Side-chain changes in a minibinder against a DUF1659 protein

The chemical problem at this site was how to cover hydrophobic side chains on a helix and nearby strands while also satisfying the polar loops beside them. The target was a DUF1659 domain-containing protein from Selenomonas sp., and the binder had 78 residues. None of these binders was made or assayed, so all structures and binding effects are predictions.

Target sequence: MVVIPQRSRADDDRAALLRYKGGFIMEAKKEDKTCALKLKCVKGQTESGRDVYTMLTFSHVNPEVADGDMFEVAGLIGRLQEMTVADVVRADSASLVAE

Starting binder: MSEEEIERRMRRFRRNLRKNEDKLKKFIPGLSSKKAEELFRSFLESGKDIDELIALIPNFFDEEVGKELKKVLEEIFQ

Predicted starting complex, target first:
């Protein structure tokens, strides 16, 4: 016996059909992963006094680095330069290919 | 660490940083030598292990960049 929570009969039927039709799922994996650290820095002000930003980009970061370690390194780099760091950004990229 | 030893290490660091500043700036755009001196002094005063920092570089960057940066940092911190 199958007890399905009542949200909407149409939604439940549609979900069951998709899982049944998706019983064959093509697996994919990432290839050619790249990683960069980007620091959003305050470089000055507009005429009206609003912050103007620039991005410092550090390419060739190990894609397997943990976010905590990246944030710590970003802190060290921020202390090696004059601008105020407003934001720390991790940028990851990868191709998706069939297994 | 005594203050006299800190000052000796700071003089050596400034000299080595000056010699390698152009190389280091390739990896750290916007590098401020004044900020780098301040950071190094704070590490010496706090007893932070500089060798531990240098050992972490290969883990953060890819192998090729990490290897190059490590050589530059070893030159600066010796």
């Amino acid at each position: 016996m199958v007890v399905i929570p009542q949200r909407s009969r149409a939604d439940d039927d549609r979900a069951a059909l998709l899982r049944y039709k998706g019983g064959f799922i093509m697996e994919a994996k990432k290839e050619d992963k790249t990683c960069a650290l980007k620091l959003k820095c305050v470089k000055g002000q507009t005429e009206s006094g609003r912050d103007v930003y620039t991005m410092l980009t550090f390419s060739h970061v190990n894609p397997e680095v943990a976010d905590g370690d990246m944030f710590e390194v970003a802190g060290l780099i921020g202390r090696l330069q004059e601008m105020t760091v407003a934001d720390v950004v991790r940028a990851d990229s990868a191709s998706l290919v069939a297994e | 660490m005594s203050e006299e030893e800190i000052e000796r290490r700071m003089r050596r660091f400034r000299r080595n940083l000056r010699k390698n500043e152009d190389k280091l700036k390739k990896f750290i755009p916007g590098l401020s030598s004044k900020k780098a001196e301040e950071l190094f002094r704070s590490f010496l005063e706090s007893g932070k292990d500089i060798d531990e920092l240098i050992a972490l570089i290969p883990n953060f960057f890819d192998e090729e960049v990490g290897k190059e940066l490590k050589k530059v940092l070893e030159e600066i911190f010796q």

Initially, binder Leu31, Ser32, Lys35, Leu39 and Ser42 met the target's helix end and following loop, from Arg79 to Glu82. Binder Phe60 lay against a hydrophobic patch, and binder Asp62 paired with target His60. Each round changed the parent sequence, meaning the best binder so far, and was judged against it.

The first round altered the binder with leucine in place of Gly30, tyrosine in place of Ser42 and serine in place of Phe61. Its predicted grip loosened greatly. Ser42 had hydrogen-bonded to target Arg79 and Phe61 had rested on target Val61, but the variant had no reliable pose to show which change mattered.

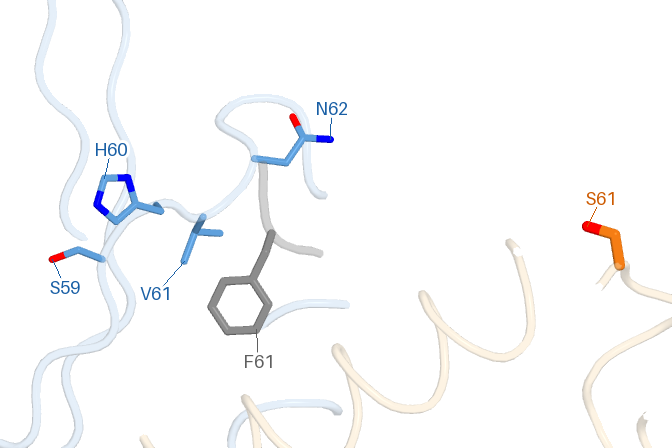
Serine in place of Phe61, overlaid on the earlier pose near target His60 and Val61, with the old side chain gray, the new one orange and target residues blue. Each close-up shows one of several predicted models, with close polar atoms joined by dashes; the discussion ignores those that don't recur across predictions.

Modeled next were glutamate in place of Arg18, phenylalanine in place of Leu31 and isoleucine in place of Phe60, which appeared to impair binding. Position 18 stayed off the interface, and Phe31 still met target Leu80. Ile60 kept target Val65 and Val73 and reached Asp69, but lost Leu37, Val61 and Met70, perhaps filling that patch poorly.

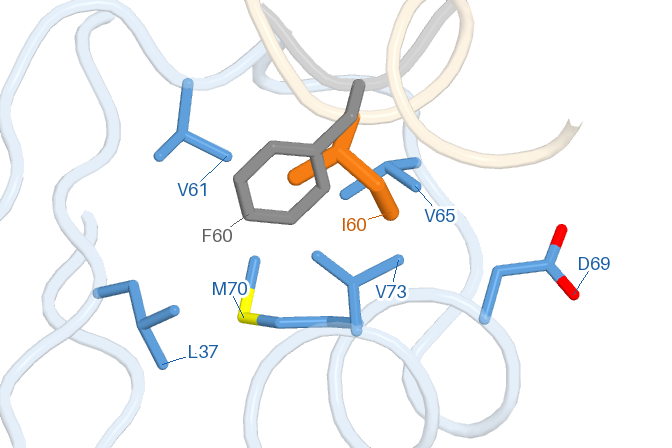
Isoleucine in place of Phe60, with target Leu37, Val61, Val65, Met70 and Val73.

Histidine in place of Asp62 reduced predicted binding. The backbone pairing with target His60 survived, but the additional hydrogen bond went, suggesting that a carboxylate was the better partner for that ring.

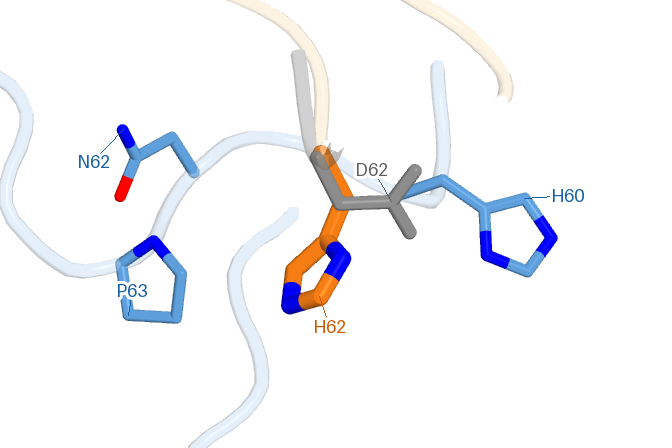
Histidine in place of Asp62, beside target His60.

With isoleucine in place of binder Val65, predicted affinity was about maintained. Both residues lay against target His60, so the extra carbon apparently offered little. The parent sequence stayed.

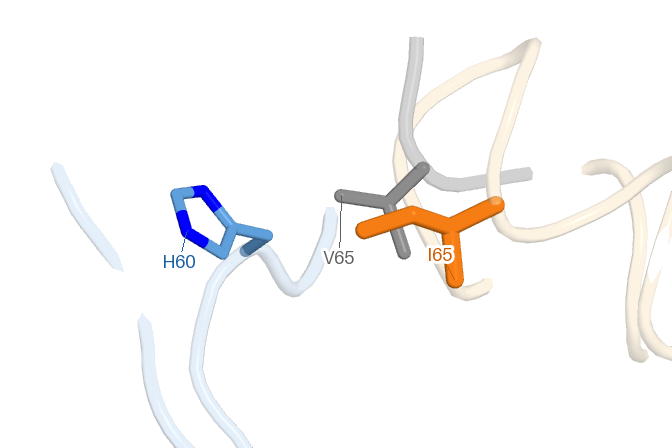
Isoleucine in place of binder Val65, beside target His60.

The binder then received glycine in place of Asn59, leucine in place of Phe60 and glutamate in place of Asp62. Its modeled grip loosened. Gly59 gained a backbone hydrogen bond to target Asn62, but Leu60 fell short of target Leu37, and Glu62 hydrogen-bonded to target His60 only through its backbone. Glycine might also have destabilized its helix.

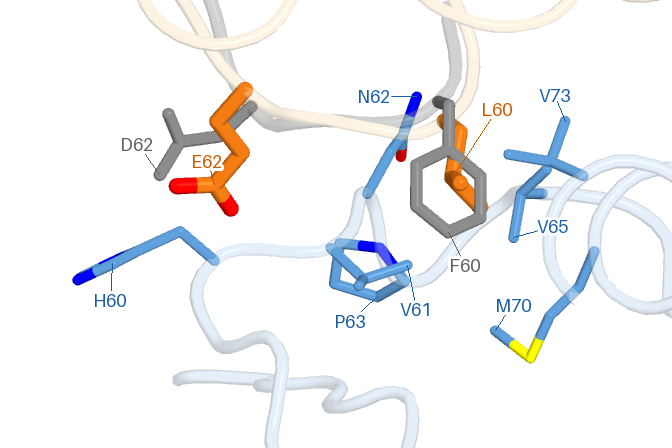
Leucine in place of Phe60 and glutamate in place of Asp62, with target His60, Val61, Met70 and Val73.

Leucine in place of Gly30, leucine in place of Lys35 and valine in place of Ala36 were modeled together and appeared to weaken binding. Leu35 kept the lysine's partners, Leu30 reached target Leu56, and Val36 settled on target Leu80. However, binder Pro29 left target Phe58 and binder Leu39 left target Arg79, so the added hydrophobic contacts may have displaced existing ones.

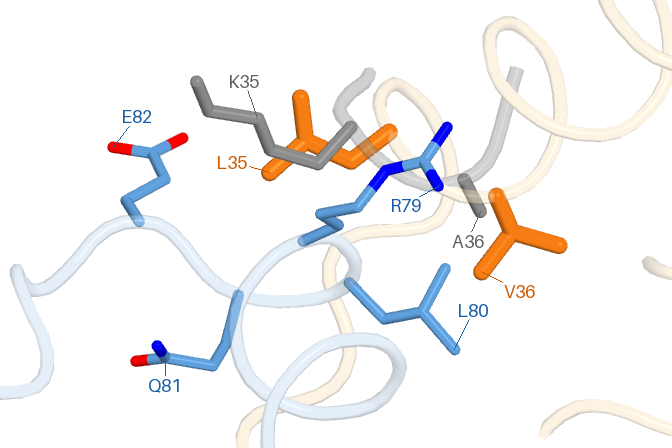
Leucine in place of Lys35 and valine in place of Ala36, with target Leu80, Gln81 and Glu82.

Threonine in place of Lys35, on its own, sharply reduced predicted binding. Lysine had spanned target Leu80, Gln81 and Glu82, whereas threonine missed Leu80. Lost reach and the loss of a positive charge near target Glu82 were plausible causes, and threonine also suits helices less well.

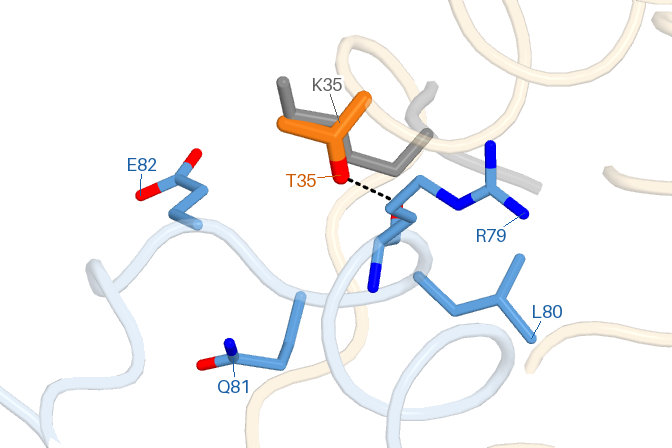
Threonine in place of Lys35, with target Leu80, Gln81 and Glu82.

Following glutamate in place of Asp62, this time alone, predicted affinity increased. Both acids made the same hydrogen bonds and packing with target His60. The longer chain may have positioned its carboxylate more comfortably, though the contacts did not show why it helped. This variant became the parent sequence.

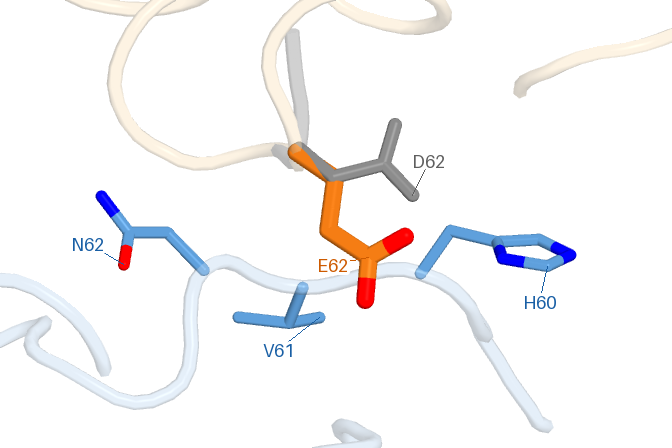
Glutamate in place of Asp62, beside target His60.

That binder was altered with lysine in place of Leu39, tyrosine in place of Phe60 and proline in place of Glu62. Its predicted grip loosened severely, and no dependable pose emerged. Each change was chemically suspect: lysine brought positive charge toward target Arg79, tyrosine brought a hydroxyl to a hydrophobic patch, and proline lacks the backbone NH for hydrogen bonding.

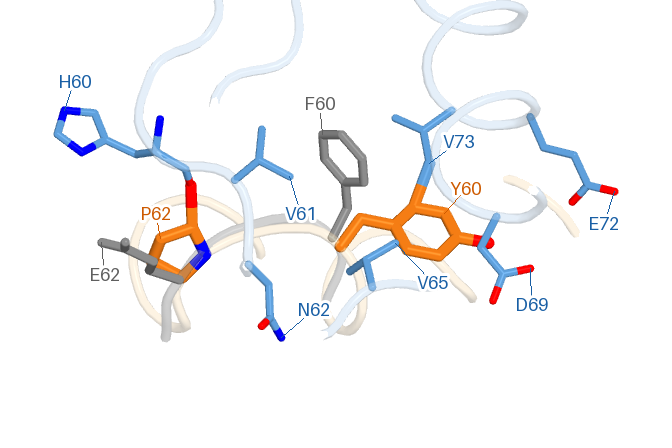
Tyrosine in place of Phe60 and proline in place of Glu62, with target His60, Val61 and Val73.

Tyrosine in place of Glu62 was modeled next and appeared to impair binding. The ring spread onto target Asn62 and Pro63, but only the backbone still hydrogen-bonded to target His60, and binder Val65 lost contact with that histidine. Extra surface apparently did not compensate for removing the acid.

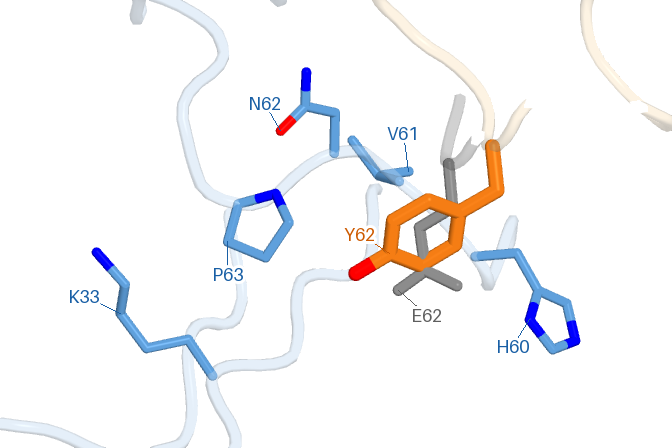
Tyrosine in place of Glu62, with target His60, Asn62 and Pro63.

Asparagine in place of Phe27, tryptophan in place of Pro29 and serine in place of Leu53 greatly reduced predicted binding. Proline had rested on target Phe58, which the larger tryptophan only grazed. Positions 27 and 53 had little target contact before or after, so making them polar may instead have weakened the binder's own fold.

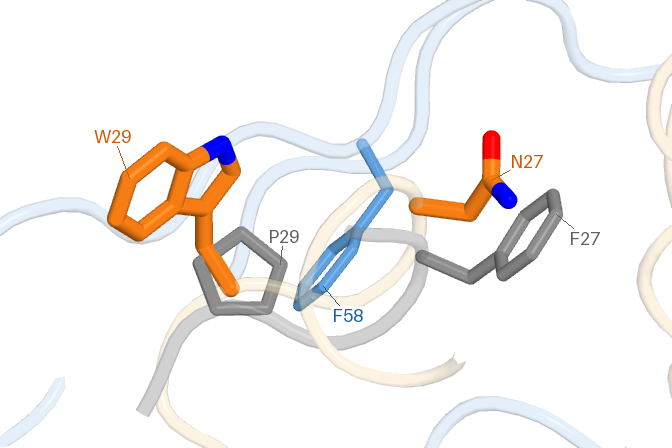
Tryptophan in place of Pro29 and asparagine in place of Phe27, near target Phe58.

With phenylalanine in place of Leu31, alanine in place of Pro58 and leucine in place of Phe60, predicted affinity increased. Phe31 stayed on target Leu80. Leu60 kept the hydrophobic patch except target Leu37, and binder Phe61 gained target Phe58, although Glu62 lost its additional hydrogen bond. Ala58 made no lasting target contact but may have steadied its helix. Phe31 and Leu60 had each appeared in weaker combinations, and no single change could be credited. All three entered the parent sequence.

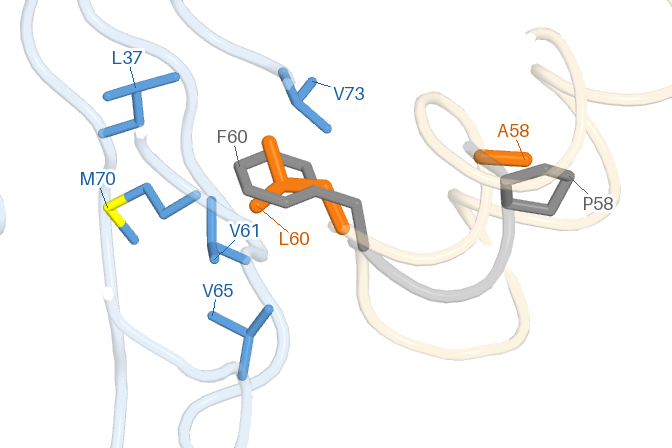
Leucine in place of Phe60 and alanine in place of Pro58, with target Leu37, Val61, Val65, Met70 and Val73.

The binder next took tyrosine in place of Leu60, tyrosine in place of Phe61 and glutamine in place of Glu62. Its modeled grip became far looser. Tyr60 regained target Leu37 but lost target Val65, while Tyr61 traded target Phe58 and Val61 for His60. Gln62 kept the backbone pairing without the charge. The hydroxyls may have been poorly suited to these nonpolar surfaces.

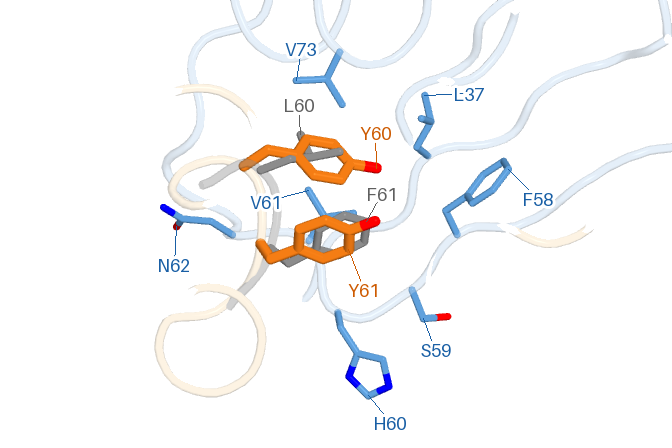
Tyrosine in place of both Leu60 and Phe61, with target Leu37, Phe58, His60 and Val61.

Serine in place of Gly30, serine in place of Asp51 and arginine in place of Lys67 appeared to leave modeled binding unaffected and were not kept. Positions 51 and 67 stayed off the interface. Unlike glycine, Ser30 hydrogen-bonded to target Gln81 and the Glu82 backbone, but binder Pro29 left target Phe58 and binder Lys35 left target Glu82.

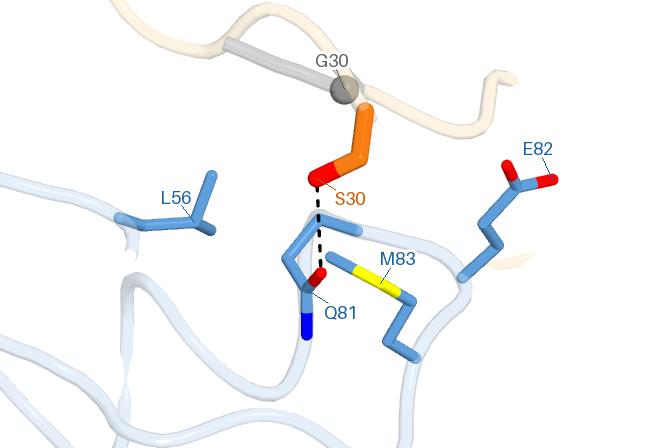
Serine in place of Gly30, with target Gln81 and Glu82.

Lysine in place of Phe27, lysine in place of Pro29 and glycine in place of Leu39 reduced predicted binding. Both lysines merely brushed target Phe58, and glycine gave up leucine's packing on target Arg79 and Leu80. The lost nonpolar cover probably outweighed the contacts gained elsewhere.

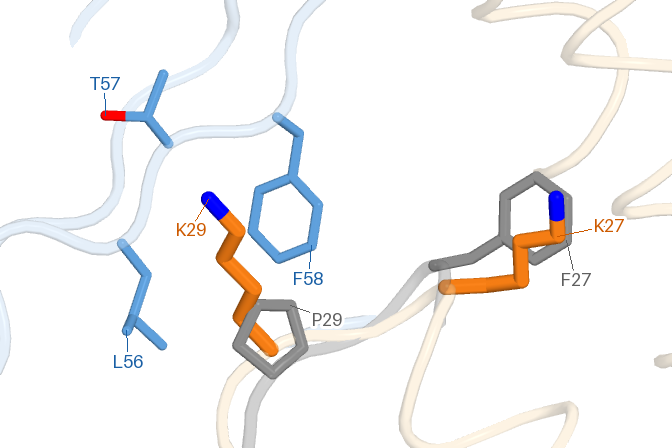
Lysine in place of both Pro29 and Phe27, near target Leu56 and Phe58.

After serine in place of Gly30 alone, predicted affinity was essentially maintained. The hydrogen bonds to target Gln81 and Glu82 returned, but binder Pro29 again left target Phe58, and binder Ser32 and Lys35 lost contacts with target Glu82. It looked like an even trade, and the parent sequence kept glycine.

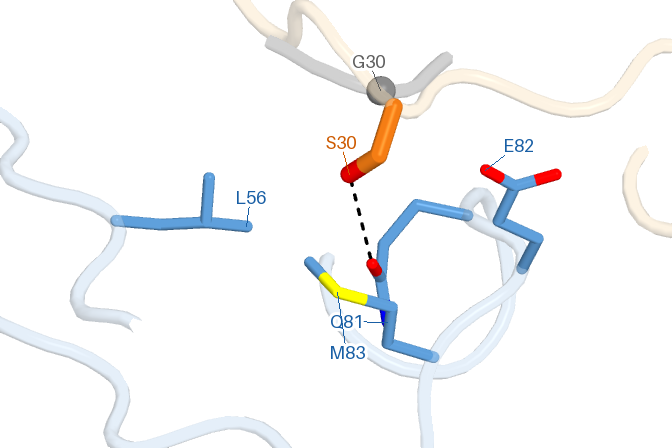
Serine in place of Gly30, beside target Gln81 and Glu82.

The binder was then given aspartate in place of Ser32, leucine in place of Phe61 and aspartate in place of Glu62. Its predicted grip loosened drastically. Where serine had hydrogen-bonded to target Glu82, aspartate brought a like and probably repulsive charge. Leu61 lost the packing on target Phe58 and Val61, while Asp62 kept the backbone pairing but undid an earlier favorable change.

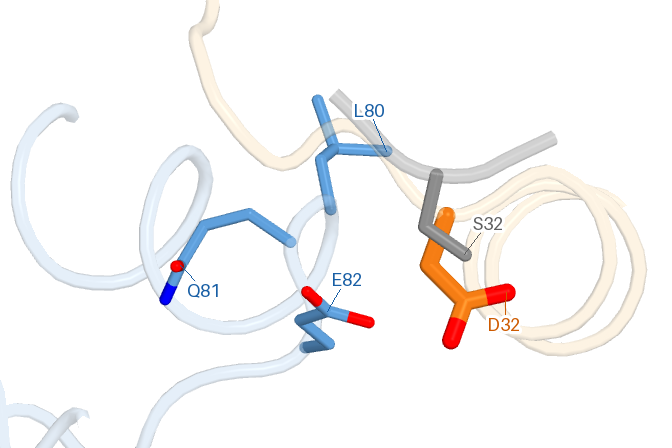
Aspartate in place of Ser32, with target Leu80, Gln81 and Glu82.

Glutamate in place of Leu39, serine in place of Leu60 and asparagine in place of Glu62 appeared to impair modeled binding. Glu39 formed a salt bridge with target Arg79, but binder Ser42 lost its hydrogen bond there. Asn62 kept the backbone pairing. Within the hydrophobic patch, Ser60 reached only target Val73, a likely cost that the salt bridge did not cover.

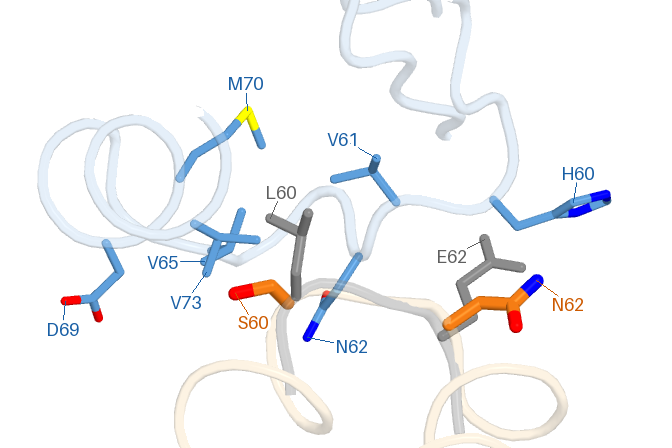
Serine in place of Leu60 and asparagine in place of Glu62, with target His60, Val61, Met70 and Val73.

The best binder overall carried Phe31, Ala58, Leu60 and Glu62. It had a confidently modeled interface and was predicted to bind far better than the starting design.

Final binder: MSEEEIERRMRRFRRNLRKNEDKLKKFIPGFSSKKAEELFRSFLESGKDIDELIALIANLFEEEVGKELKKVLEEIFQ

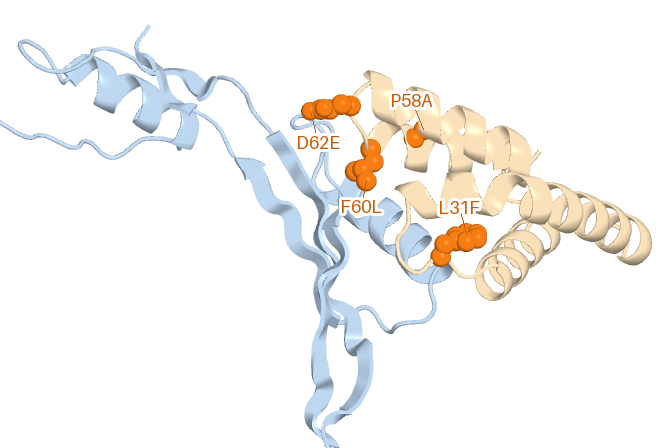
The final complex, with the target pale blue, the binder pale orange and side chains that differ from the start as orange spheres.

The predictions favored leucine or phenylalanine at binder position 60 against target Val61, Val65, Met70 and Val73, with binder Phe61 and Pro29 covering target Phe58. At binder position 62 they favored glutamate over aspartate, histidine or tyrosine, with the backbone paired to target His60. Around target Arg79 to Glu82, they favored hydrophobic binder residues at 31 and 39, hydrogen-bonding serines at 32 and 42, and the long, positive Lys35.

Threonine at binder position 35 was the clearest single change to avoid. Tyrosine or serine at 60, replacements for Pro29 or Phe61, and an acid at 32 were also disfavored, though only ever in combination. New hydrogen bonds or packing brought no predicted gain in several variants where they came at the expense of existing contacts.